User: The target is a DUF2158 domain-containing protein from Eubacteriales.

Target sequence: MKIGDKVIVKNNLREELRKLTFDETTCEAMEARFVGTTCEVFDLWKNEDGQEYATVDLCCEIPVQCLEVI

Starting nanobody, numbered sequentially: DVQLVESGGGLVQAGGSLRVSCAASGRTFSSFVRGWFRQAPGKEREFVAAIIWIDDSTYYADSVKGRFTISRDSAKNTVYLQMNSLKPEDTAVYYCAAQRLARPSEVGTEGYYDYWGQGTQVTVSS

Computed backbone of the complex, before any changes:
Amino acid sequence: MKIGDKVIVKNNLREELRKLTFDETTCEAMEARFVGTTCEVFDLWKNEDGQEYATVDLCCEIPVQCLEVI
Amino acid sequence: DVQLVESGGGLVQAGGSLRVSCAASGRTFSSFVRGWFRQAPGKEREFVAAIIWIDDSTYYADSVKGRFTISRDSAKNTVYLQMNSLKPEDTAVYYCAAQRLARPSEVGTEGYYDYWGQGTQVTVSS
């Protein structure tokens, strides 16, 4: 996965966000907005815990394990 | 690059109202949490309000509840702070800030905010 890739957001998003300790309200909103949609990767980075995120659509960070390159 | 730019500060009489704005720009900008902090002369910066971008959940410091309202305009990538019933003790530089990863239980913790604006002065006269 690299900057500029087109990706689809997988249906594991809510579960993976919950594992990463996001509040359930945030998990539900992210699921409703993103699951099954296609996005462009604008950035890739790791946080201090080693979890890798992709920045999509200039607004949101998605764990890379929730994305599939298309 | 990410930039947060505040605007709308100024001088207002006690009991008056003012709205400050924070526009975000940058191709790679991302934010789950947008917040407002303020710093009065000689005091530490303190949390004022925050909004969770994805679901519009809002959070307020006790000192501003019922008087201040945070809101957003997603099309402009802008957040607003409507300040009503202003008091002289609300006089401060107001800073817009953003958390790259949402930590809703920590919206008041400035160390979790990765991006900061330069601030806008709000002065409330008696």

Advisor: All structures and binding effects discussed here are computed, not measured.

User: What does Leu101Gly do in the nanobody's CDR3?

Advisor: Predicted affinity falls, so the starting sequence remains the baseline. Glycine removes a hydrophobic side chain and adds flexibility, but neither design docks reliably enough to identify a lost contact.

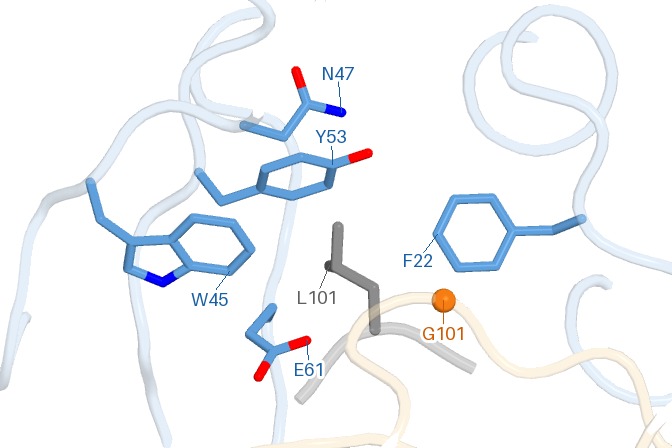
Leu101Gly near target Phe22, Trp45 and Tyr53, with the old side chain gray, the new orange and target residues blue. Only one of the repeated predictions is pictured each time, with dashes for its possible hydrogen bonds; only those that persist from model to model count as bonds in the text.

User: And Phe32Leu in CDR1?

Advisor: Computed binding goes down. Leucine keeps the hydrophobic character without the aromatic ring, and the binding position stays uncertain.

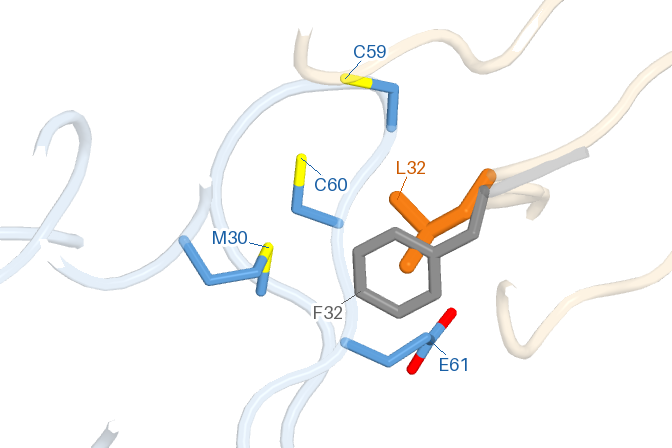
Phe32Leu with target Met30, Cys59 and Cys60.

User: How about Arg27Ile + Arg100Leu, in CDR1 and CDR3?

Advisor: The pair is predicted to be deleterious. Both substitutions trade positive charge for hydrophobic bulk, which may suit this acidic target poorly, though there are no dependable contacts to confirm that.

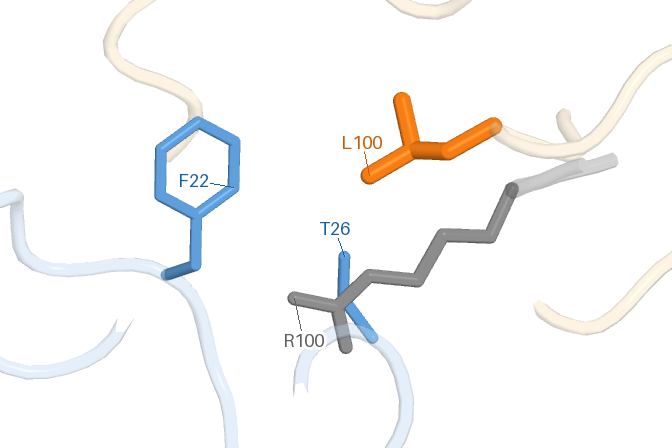
Arg100Leu near target Phe22 and Thr26, with the old binder superimposed on the new pose.

User: What about Leu101Phe?

Advisor: Predicted affinity falls, and the placement is still unresolved. Both removing and enlarging this side chain do worse than keeping leucine, suggesting that its size or shape matters.

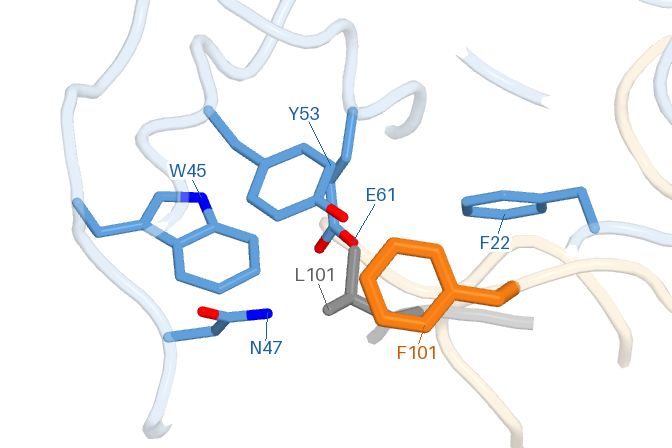
Leu101Phe with target Phe22, Trp45 and Tyr53.

User: What comes of Thr28Ser + Arg103Phe, in CDR1 and CDR3?

Advisor: Computed binding goes down. One substitution removes a methyl group and the other swaps a charge for a ring, but the models are too uncertain to explain the decline.

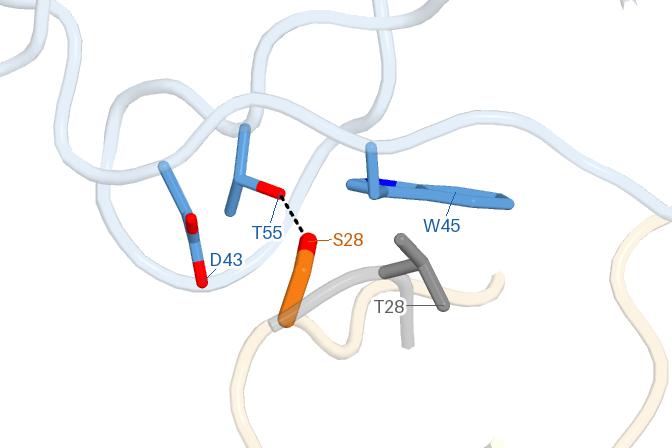
Thr28Ser near target Asp43, Trp45 and Thr55, with the old binder overlaid on the new pose.

User: And Ile54Val in CDR2, as Ile54Val + Arg100Tyr?

Advisor: This design is predicted to be deleterious, again without a settled binding mode. Both designs replacing Arg100 have lost ground, although each carries another substitution that could be responsible.

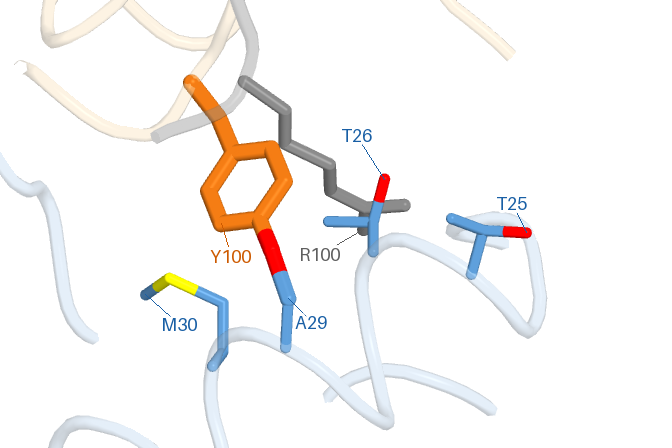
Arg100Tyr near target Thr25, Thr26, Ala29 and Met30, with the old binder superimposed on the new pose.

User: How does Gly26Leu in CDR1 fare?

Advisor: Predicted affinity falls, leaving the baseline unchanged. Glycine permits backbone angles that leucine disfavors, so loop shape could be involved, but no reliable interface supports an explanation.

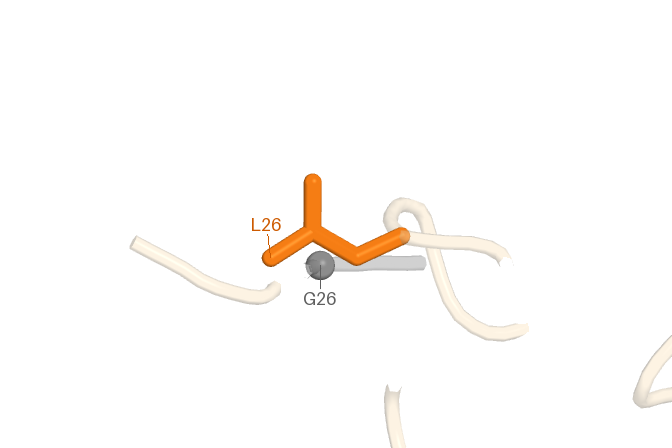
Gly26Leu with the old binder overlaid on the new pose and no target residue close enough to draw.

User: What happens with Pro104Lys + Ser105Pro in CDR3?

Advisor: Computed binding goes up, and this design becomes the baseline. A credible pose now emerges, with Lys104 grazing the target's Thr21 and Pro105 resting against its Asp23. Shifting the rigid proline may reshape CDR3 to fit that target loop, though the two substitutions cannot be credited separately.

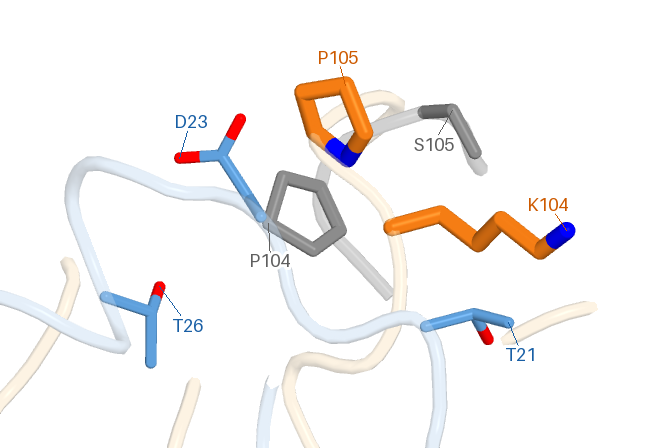
Pro104Lys + Ser105Pro with target Thr21, Asp23 and Thr26.

User: From there, what does Ser30Met + Trp53Phe do in CDR1 and CDR2?

Advisor: Predicted affinity falls, and the docking becomes unreliable. In the baseline, Ser30 lightly touches the target's Thr55, Leu58 and Glu61, while Trp53 lies against its Cys59. Methionine may crowd a spot suited to a small polar residue, but its effect is not isolated.

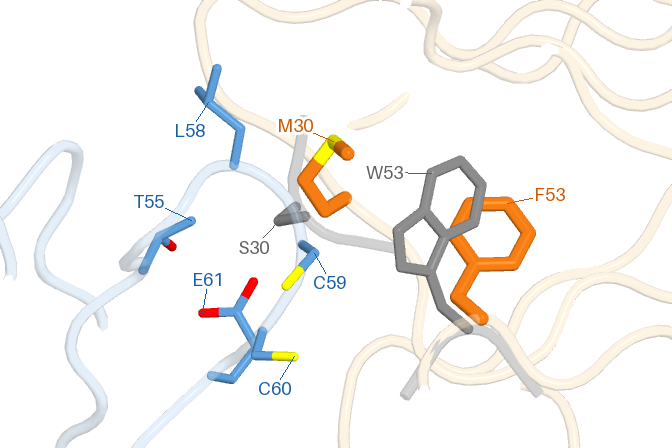
Ser30Met + Trp53Phe with target Thr55, Leu58, Cys59 and Glu61.

User: And Ile54Tyr + Arg103Ser?

Advisor: Computed binding drops sharply, with no trustworthy pose remaining. Ile54 normally nestles against Ala29, Met30 and Arg33 on a target helix, and Arg103 lies against the target's Phe22. Tyrosine may be too bulky for the helix surface, or serine too short to reach the ring.

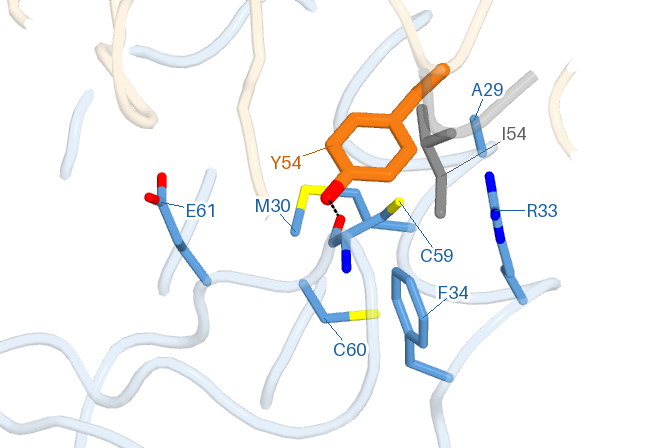
Ile54Tyr with target Ala29, Met30 and Arg33.

User: What about Thr28Leu + Leu101Ala?

Advisor: The pair is predicted to be strongly deleterious, and the placement becomes uncertain. In the baseline, Thr28 meets the target's Phe42, and Leu101 sits against its Trp45, Tyr53 and Glu61. Alanine probably leaves that largely aromatic patch underfilled, consistent with the earlier glycine result, though Thr28Leu may contribute.

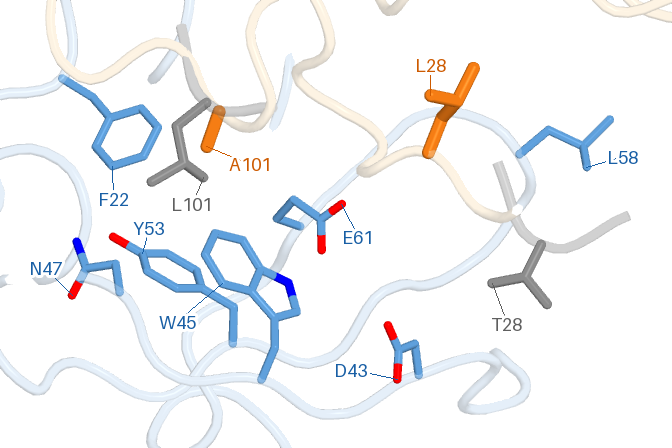
Thr28Leu + Leu101Ala near target Trp45, Tyr53 and Leu58, with the variant superimposed on the earlier pose.

User: How does Phe29Trp in CDR1 compare?

Advisor: Predicted affinity falls. Phe29 only brushes the target's Thr55, Asp57 and Leu58, and tryptophan keeps just the light touches on Thr55 and Leu58. Pro105 also loses its packing against the target's Asp23, so the larger ring may shift the nanobody without gaining any grip.

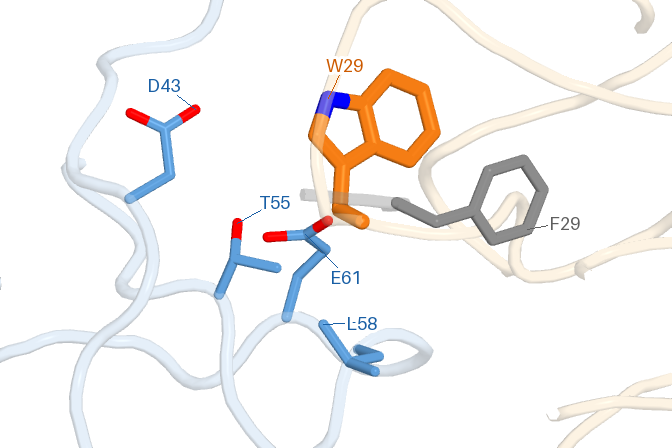
Phe29Trp with target Thr55 and Leu58.

User: What is the effect of Ser30Trp + Phe32Pro?

Advisor: Computed binding goes down steeply, and the complex is no longer well defined. Baseline Phe32 packs against the target's Thr26, Met30 and Cys60. Proline restricts the backbone and lacks an amide hydrogen, while tryptophan adds considerable bulk beside the target's Thr55, Leu58 and Glu61. Either could disrupt CDR1.

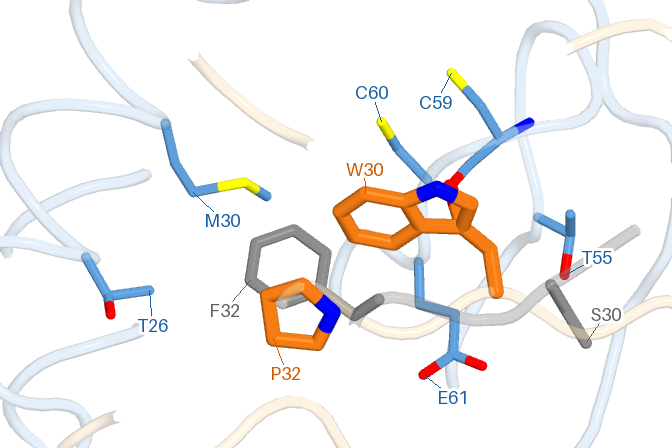
Ser30Trp + Phe32Pro with target Thr26, Met30, Cys60 and Glu61.

User: And Arg100Lys?

Advisor: It is predicted to be deleterious, and the pose turns doubtful. Arg100 forms salt bridges with the target's Asp43 and Glu61, hydrogen-bonds to its Thr55, and packs against its Trp45 and Glu61. Lysine keeps the charge, but its single amino group probably cannot replace a flat guanidinium that donates hydrogen bonds in several directions.

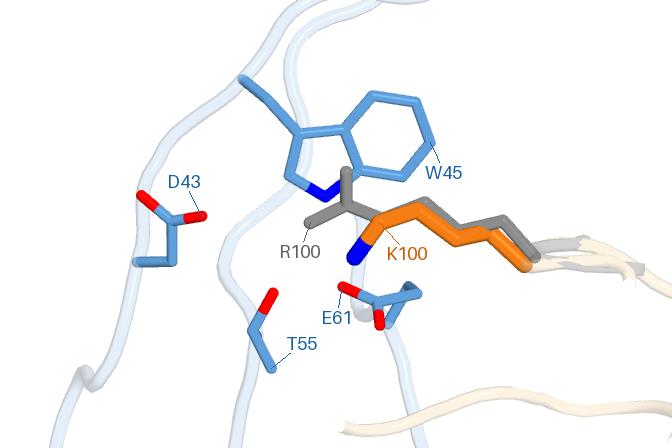
Arg100Lys with target Asp43, Trp45, Thr55 and Glu61.

User: What does Phe32Ser + Trp53Phe do?

Advisor: Predicted affinity rises, making this the new baseline. Ser32 gives up the ring's packing on the target's Thr26, Met30 and Cys60 and just grazes its Cys59, where Phe53 packs as tryptophan did. Elsewhere, Arg103 gains a hydrogen bond to the target's Leu20 backbone, while framework Arg72 approaches the target's Arg33, a potentially repulsive pairing.

The smaller side chains may let the nanobody settle differently. Trp53Phe also appeared in a weaker design, so its value here is unclear.

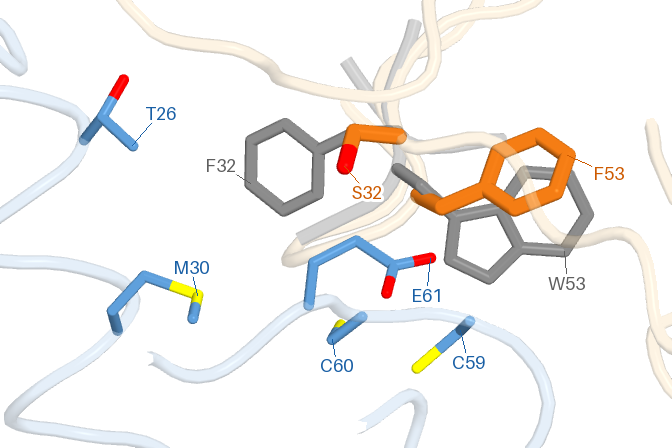
Phe32Ser + Trp53Phe with target Thr26, Met30, Cys59 and Cys60.

User: How about Ser30Arg + Phe53Ala?

Advisor: Computed binding goes down, so neither is kept. Arg30 adds the target's Thr55 to the Leu58 contact that serine makes. Ala53 still meets the target's Cys59 and gains a backbone hydrogen bond to its Arg33. These contacts do not explain the decline, though losing the ring or enlarging position 30 could be costly.

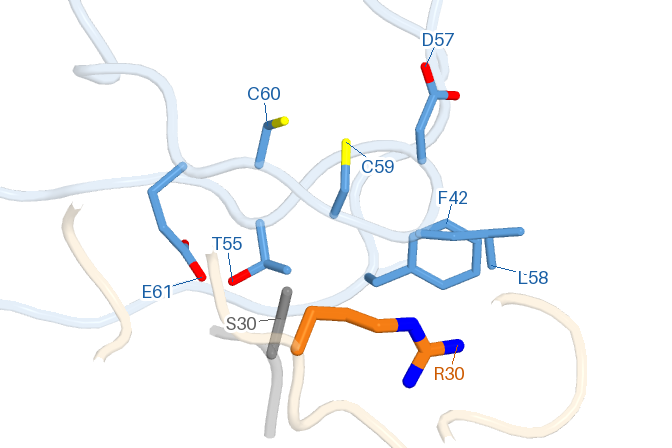
Ser30Arg with target Thr55, Leu58 and Glu61.

User: And Pro105Ser, restoring the starting residue?

Advisor: Predicted affinity rises substantially, and the substitution is kept. Pro105 only skims the target's Asp23 and Thr26, whereas serine packs against Asp23. Neighboring Lys104 gains a backbone hydrogen bond to that aspartate and packs on the target's Thr25. Arg103 moves its hydrogen bond from the target's Leu20 backbone to that of Thr21, and loses a salt bridge with its Asp49. Thr28 also leaves the target's Phe42.

Removing proline's constraint probably lets CDR3 follow the target loop more closely. Proline arrived in a beneficial pair, yet in this background serine is much preferred.

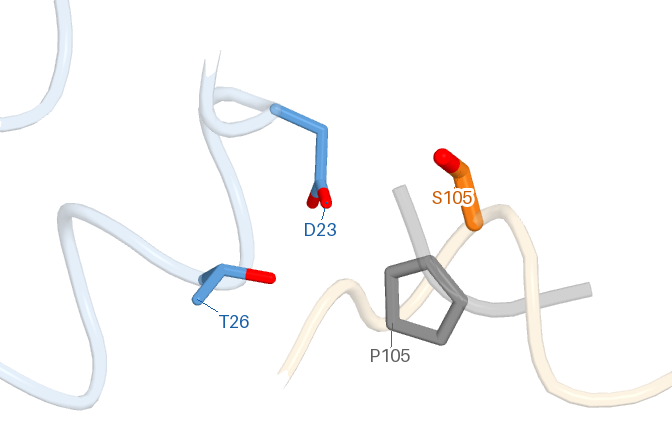
Pro105Ser with target Asp23 and Thr26.

User: Which design is best overall?

Advisor: This last one, carrying Phe32Ser + Trp53Phe + Pro104Lys relative to the start. Its predicted affinity is far higher, and its interface is modelled with confidence.

Final sequence: DVQLVESGGGLVQAGGSLRVSCAASGRTFSSSVRGWFRQAPGKEREFVAAIIFIDDSTYYADSVKGRFTISRDSAKNTVYLQMNSLKPEDTAVYYCAAQRLARKSEVGTEGYYDYWGQGTQVTVSS

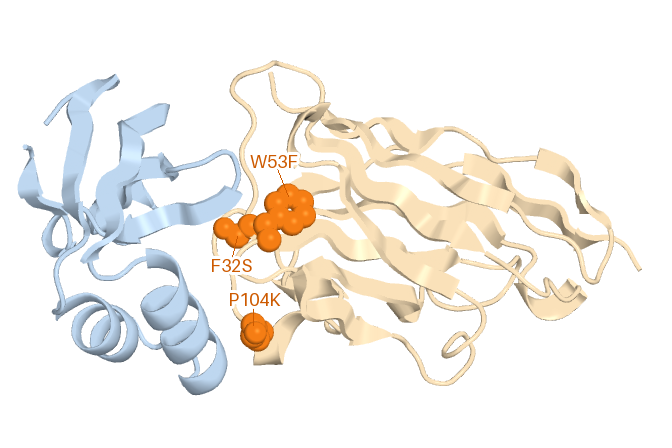
The final complex, with the target pale blue, the binder pale orange and side chains differing from the start as orange spheres.

User: What does this target want from a binder?

Advisor: The predictions favor arginine at binder position 100, bridging the target's Asp43 and Glu61, and leucine at 101, fitting against its Phe22, Trp45, Tyr53 and Glu61. The rest of that loop does best with Arg103, Lys104 and Ser105, following the target from Thr21 to Thr26 through packing and hydrogen bonds, many involving backbone.

In CDR1, small polar residues are favored: Ser30 hydrogen-bonds to the target's Glu61, and Ser32 pairs with its Cys59 backbone. In CDR2, the preferred residues are moderately sized hydrophobes, with Phe53 on the target's Cys59 and Ile54 on its Ala29, Met30 and Arg33. The evidence at 30, 53, 54, 103 and 104, and for serine at 32, comes from paired substitutions and is less decisive.

The predictions argue against replacing Arg100, even with lysine, resizing Leu101, enlarging positions 29, 30 or 54, and placing proline at 105 or possibly 32.